The starting design is a 73-residue minibinder that lies across the strands of its target, a SnoaL-like domain-containing protein from Bacteroidota.

Target sequence: MTTQQAIMTTQEVAARFNELAQQEKWFQIQEELFAGNVKSIDPVNSPYMGYAEGKEAVRQKGEEFVSRITDLHRAYTSEPIVTGNHFAVTRELEITVQPHGRIQMNEIMLYEVKDGQIISEQFFY

Starting design: QEDRPLTLEELEALILRLTAELVRRRAKGEGVPVGESFDSPEENAYLVSLMTPEERARYENFRAQLRALWEAR

Predicted complex (target, then binder):
Amino acid sequence: MTTQQAIMTTQEVAARFNELAQQEKWFQIQEELFAGNVKSIDPVNSPYMGYAEGKEAVRQKGEEFVSRITDLHRAYTSEPIVTGNHFAVTRELEITVQPHGRIQMNEIMLYEVKDGQIISEQFFY
Amino acid sequence: QEDRPLTLEELEALILRLTAELVRRRAKGEGVPVGESFDSPEENAYLVSLMTPEERARYENFRAQLRALWEAR
């Protein structure tokens, strides 16, 4: 008697991710899909955000950034491309955020899946 | 669709496809037909051929970021 019905494939994780991402429910994605030891990786010397490890630290990283946003002008996230134990999306975001002012971010977001959970997210911008 | 680890080359190809999608949306041009395989040097070369020098530099930067993390593991 196995528990395999409780473990999502990478394709199933990507599908649930997409459902939530299209509604901009980024913190729910973290709650439902992130592993406890997840890594969140921004480019070296990013002026916006840095590396965090662990579900709580990753949540705090996102909350801190969101707390500085004063206006959302546009947001777009592509449907995922899924291959092997990874999936990736493009994201276009135009926001006003302190202290940077109005910026546009066009990025790739890459996710690695293990045992039905996201174990890393890596941003390319 | 298999749940398997990817090689560095497959990850680079995935990032290339996502970079091409970014440039396609910005250009508002024709869609780029791509296969499901990540082992086609001809398709990869085609995608690169659609990029301006600035877009190609952006892809190479992303590729470098990916390689740096790969080498650290």

The binder's first helix covers target residues Ile81, Ala88, Thr90 and Ile108. Its third helix rests on the area around target Phe124, and its N-terminal loop makes hydrogen bonds to target Thr10 and Asn85. All structures and binding outcomes here are computed predictions, not measurements. Each variant carries one replacement and is compared with the parent, the best design up to that point.

## L18A

Set against the parent, the L18A variant is predicted to bind better. In the first helix, Leu18 touches target Ile81, Ala88, Val89, Thr90 and Ile108, whereas alanine reaches only Ile108. However, binder Leu14 gains contacts with target His86, Phe87 and Leu110, suggesting that a smaller side chain lets the helix settle more favorably. L18A is carried forward.

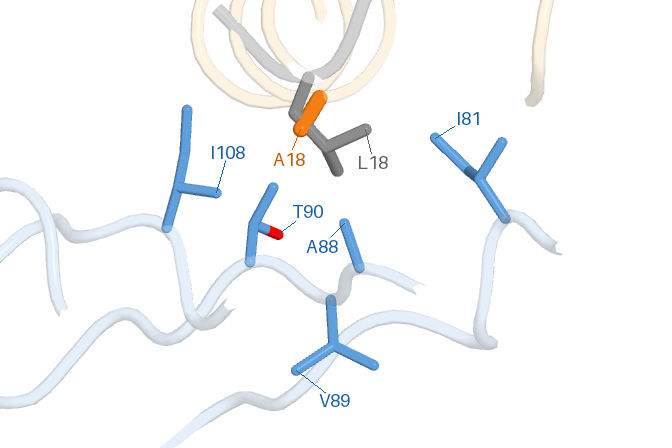
L18A, with the old side chain in gray, the new one in orange, and target Ile81, Ala88, Val89, Thr90 and Ile108 in blue. Each close-up shows one of several predicted models, with close polar atoms joined by dashes; some don't hold up in repeat predictions, and the text doesn't count them.

## L22D

Carrying L22D, the binder is severely impaired in predicted binding. Leu22, a turn beyond Ala18, lies against target Thr90, Asn106 and Ile108. With aspartate, the binder cannot be placed reliably, plausibly because burying a carboxylate there costs it its surrounding water.

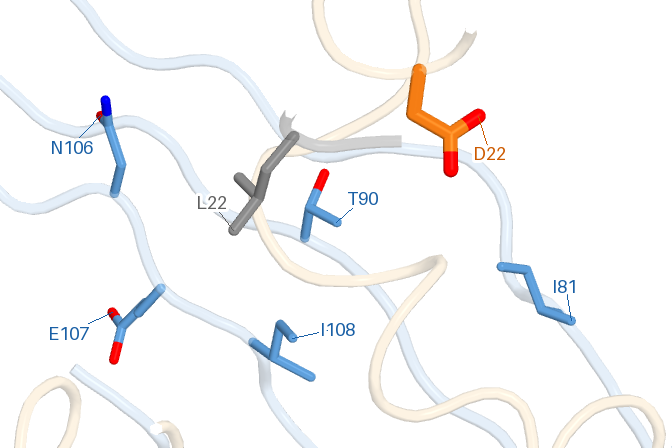
L22D, laid onto the parent's pose, near target Thr90, Asn106 and Ile108.

## L11F

In silico, L11F should sharply lower affinity. Leu11, in the first helix, rests against target His86. No dependable arrangement emerges for the variant, so a poor fit of the larger, rigid ring is only an inference.

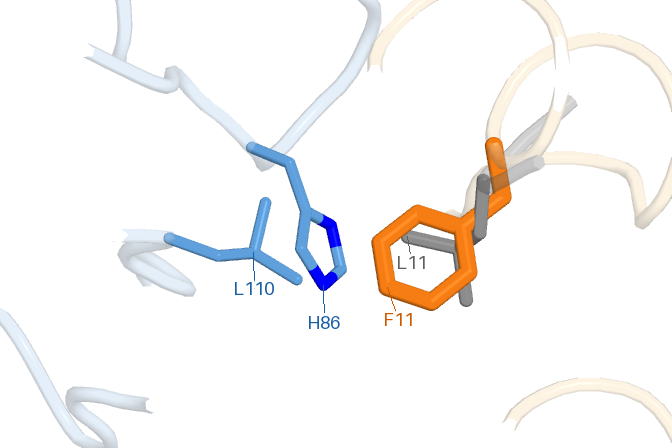
L11F beside target His86 and Leu110.

## N44V

The N44V variant proves superior to the parent in modelled binding. Neither side chain at this second-helix position keeps in contact with the target. Elsewhere, binder Arg17 gains a hydrogen bond to target Thr83, while binder Ile15 and Phe38 lose touch with target Leu110 and Thr83, respectively. These shifts do not clearly explain the gain. N44V is carried forward.

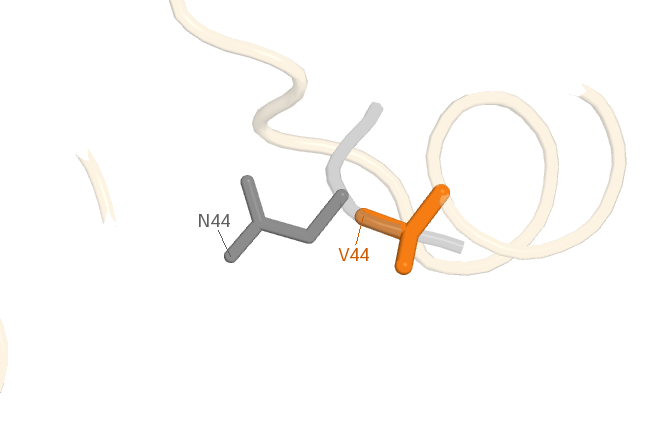
N44V, with no target residue near enough to be drawn.

## F38V

With F38V, the binder is improved in predicted binding. In this parent, the loop residue Phe38 has no persistent target contact, whereas valine meets target Ile81. Binder Ile15 recovers target Leu110, although the Arg17 bond to target Thr83 and the Leu69 contact with target Gln122 disappear. The compact, branched side chain may fit more readily against nonpolar Ile81. F38V joins the parent.

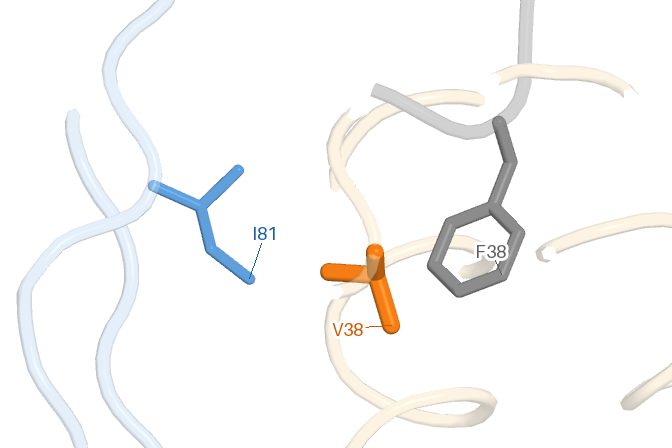
F38V beside target Ile81, with the old binder laid onto the new pose.

## P5H

P5H is expected to reduce affinity greatly. Pro5, in the N-terminal loop, only grazes target Asn85, and histidine forms a hydrogen bond to it. Binder Leu14 also gains target Phe87, but Ile15 and Val38 lose their respective contacts with target Leu110 and Ile81. The lost packing, perhaps together with the loss of proline's backbone restraint, appears to outweigh the new bond.

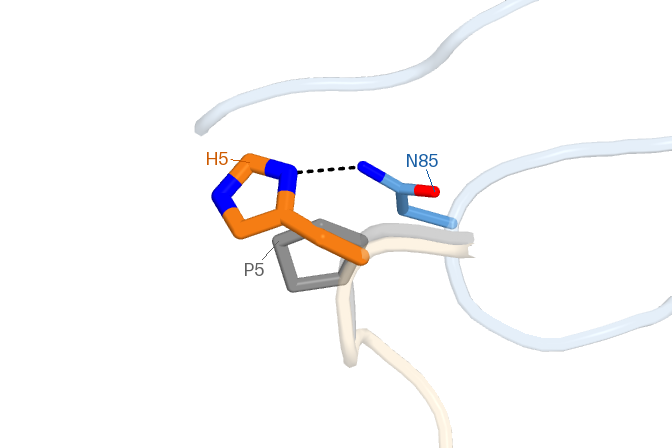
P5H beside target Asn85.

## A18W

Compared with the parent, the A18W variant is far inferior in computed binding. Ala18 touches target Ile108, while tryptophan yields no credible bound arrangement. Since alanine also outperforms leucine here, the likely explanation is that the helix sits best with little bulk between it and the strands.

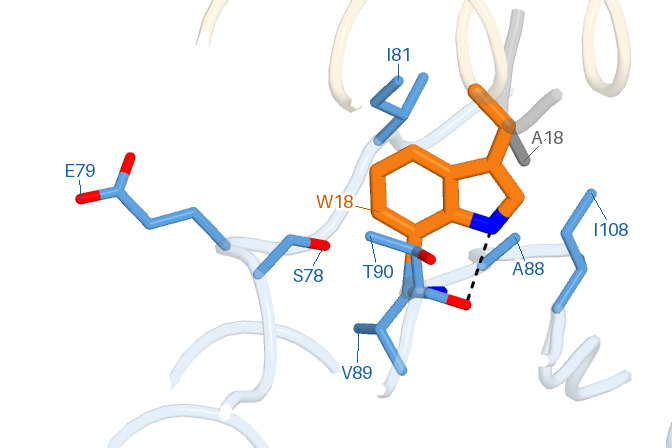
A18W among target residues including Ile81, Ala88, Thr90 and Ile108.

## R4H

Carrying R4H, the binder is essentially unchanged in predicted binding. Histidine preserves this loop position's backbone hydrogen bond with target Asn85 and adds a contact with target Gly84. The addition brings no evident benefit, and the parent keeps Arg4.

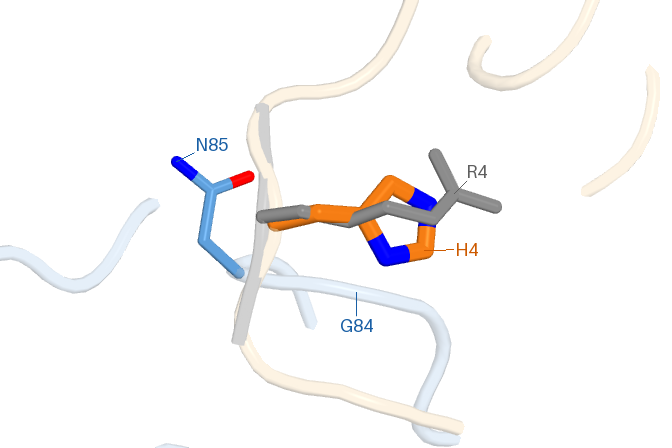
R4H beside target Gly84 and Asn85.

## L69I

In silico, L69I should leave affinity about the same. Leu69, in the third helix, touches target Ile41. Its isomer preserves that nonpolar contact and also reaches target Gln122, apparently to little effect.

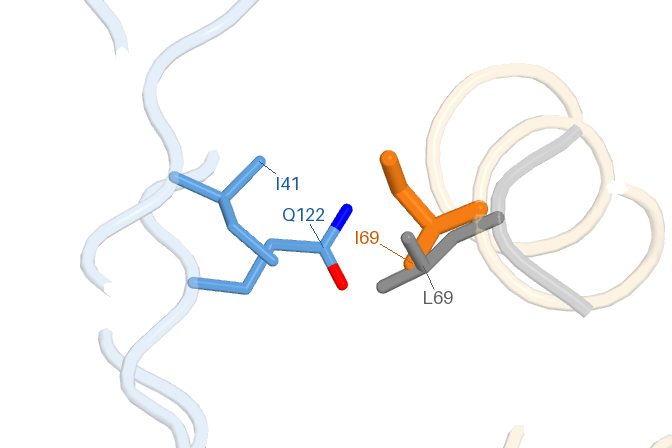
L69I with target Ile41 and Gln122.

## L69V

The L69V variant is indistinguishable from the parent in modelled binding. Valine keeps target Ile41 and adds Gln122, to which binder Gln65 gains a backbone hydrogen bond. Leucine's full length seems unnecessary here.

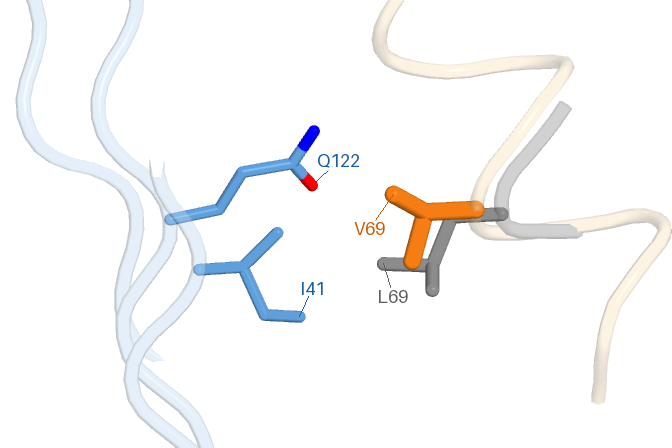
L69V facing target Ile41 and Gln122.

## D3E

With D3E, predicted binding stays level with the parent's. Like Asp3, glutamate ties the N-terminal loop to target Thr10 through hydrogen bonds to its backbone and side chain, and it also touches target Thr9. Either length of acidic side chain appears to serve.

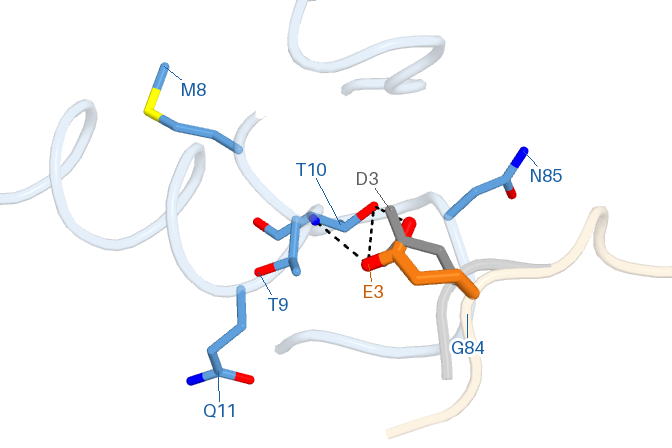
D3E near target residues including Thr9 and Thr10.

## L22V

L22V is not expected to alter affinity appreciably. Valine retains target Thr90 but gives up Asn106 and Ile108, while binder Arg17 gains a hydrogen bond to target Thr83. Taken with the aspartate result, this suggests that nonpolar character matters more than reach at position 22.

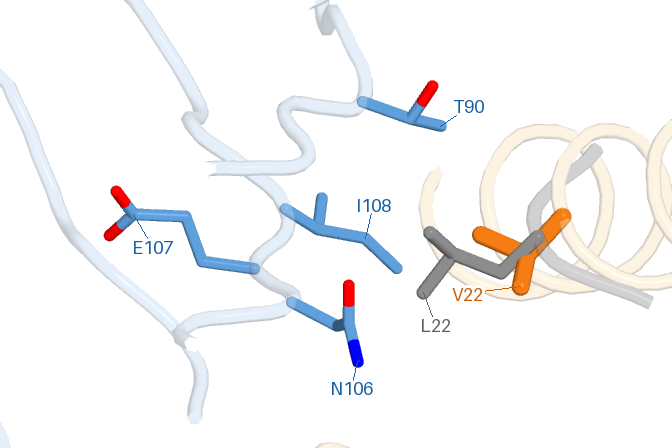
L22V near target Thr90, Asn106 and Ile108.

## R73I

Set against the parent, the R73I variant shows comparable computed binding. The C-terminal Arg73 forms a salt bridge with target Glu112, whereas isoleucine finds no lasting partner. An ion pair at a chain end may be worth little because of mobility and competition from water.

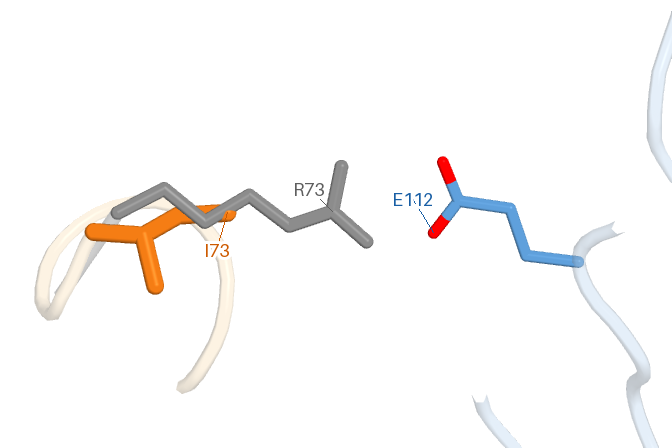
R73I beside target Glu112.

## R4Q

Carrying R4Q, the binder is predicted to bind much as before. Glutamine, like arginine and histidine, maintains the hydrogen bond with target Asn85. That bond joins two backbones, which probably explains the tolerance for different side chains.

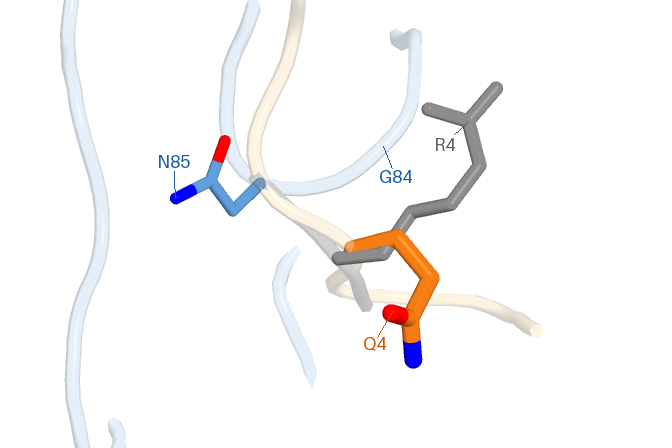
R4Q next to target Gly84 and Asn85.

## L69N

In silico, L69N should have little effect on affinity. Asparagine gives up target Ile41 but touches and hydrogen-bonds to Gln122, and binder Gln65 gains a bond to the backbone of target Phe123. Polar contacts may offset the lost packing, or this position may simply contribute little.

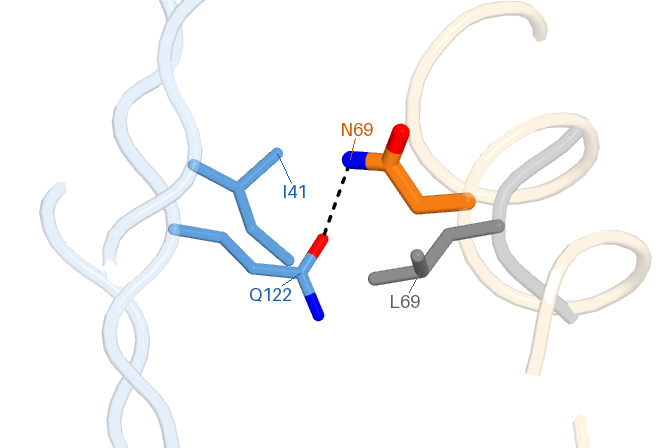
L69N near target Ile41 and Gln122.

## R25N

The R25N variant roughly matches the parent in predicted binding. Arg25, in the first helix, lies against target Tyr76 and forms a salt bridge with Glu92, but sits near the target's positive Arg74. Asparagine keeps Tyr76 and hydrogen-bonds to Glu92, so lost attraction may be balanced by relieved repulsion. Binder Leu22 also reaches Glu92, and binder Arg17 bonds to target Thr83.

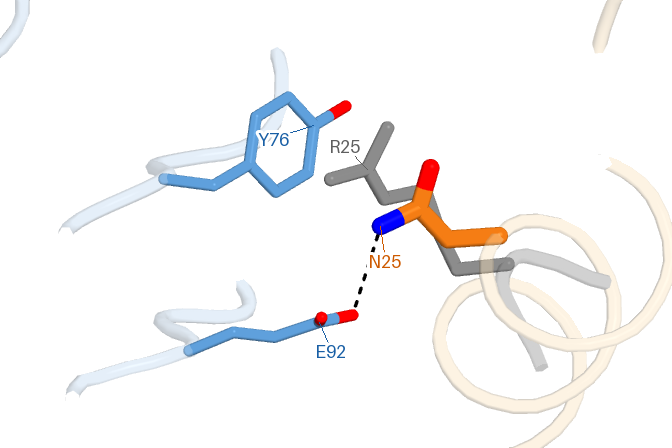
R25N with target Tyr76 and Glu92.

## L14Y

With L14Y, the binder is greatly impaired in modelled binding. Leu14 projects from the first helix among target Ile81, His86, Ala88 and Leu110. The variant has no trustworthy placement, and this largely nonpolar site probably cannot accommodate tyrosine's ring and hydroxyl.

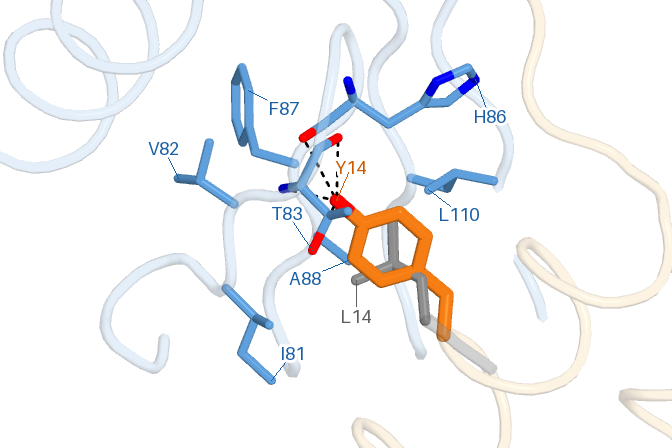
L14Y among target residues including Ile81, His86, Ala88 and Leu110.

## E2L

E2L is expected to leave affinity much as it is. Glutamate and leucine alike only brush target Gly84 from the N-terminal loop, so the change in charge presumably has little to act on.

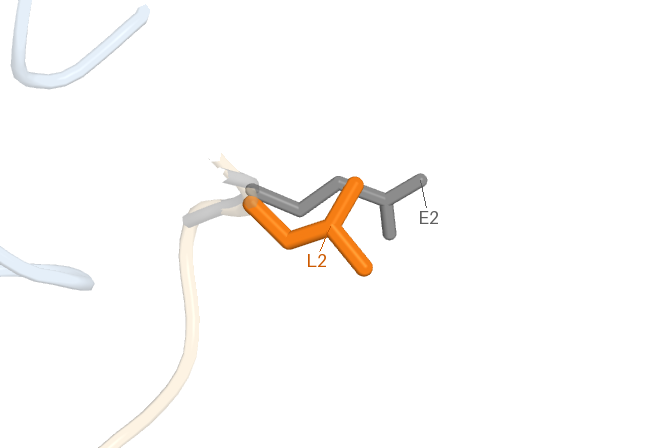
E2L, with no target residue close enough to show.

## I15L

Beside the parent, the I15L variant is about equal in computed binding. Leucine at this first-helix position keeps target Ile108 and Phe124 but loses Leu110, while binder Leu14 gains target Phe87. The patch seems to accept either aliphatic shape, and the parent retains Ile15.

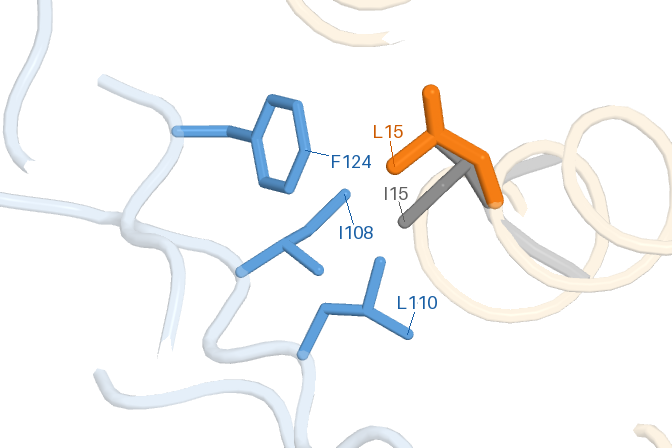
I15L with target Ile108, Leu110 and Phe124.

## The resulting design

The best design of the series combines L18A, N44V and F38V, and is predicted to bind far better than the start, with a confidently modelled interface.

Final design: QEDRPLTLEELEALILRATAELVRRRAKGEGVPVGESVDSPEEVAYLVSLMTPEERARYENFRAQLRALWEAR

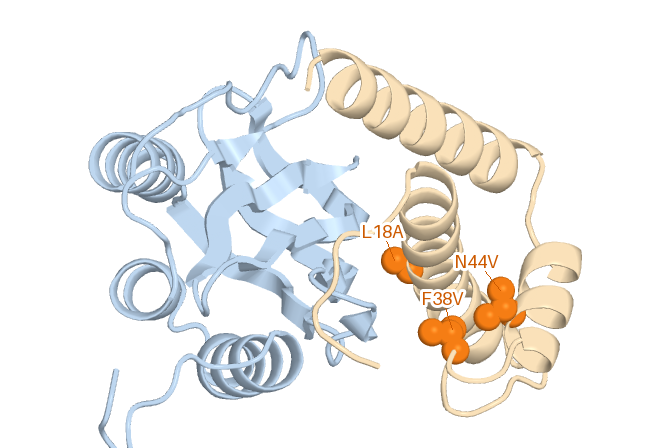
The final complex, with the target in pale blue, the binder in pale orange and the side chains that differ from the start as orange spheres.

## What the target favors

The predictions favor a first helix that presents modestly sized aliphatic side chains to the target's strands, from Ile81 and His86 across to Ile108 and Leu110. On the binder this means leucine at 11 and 14, isoleucine or leucine at 15, alanine at 18, and leucine or valine at 22. Valine is preferred at 38, against target Ile81, and at 44, for reasons the contacts leave open.

In the N-terminal loop, the modelled interface uses an acidic residue at 3 and the backbone at 4, and fares much better with proline than histidine at 5. Binder Phe62, Gln65 and Leu66 cover target Phe124, although no variant tests them. Positions 2, 4, 25, 69 and 73 tolerate the replacements tried.

The predictions argue against aromatic bulk at 11, 14 or 18 and against negative charge at 22. They also caution against pursuing contacts for their own sake, since an added hydrogen bond can come with poorer packing elsewhere, and a smaller side chain may let its neighbors fit better.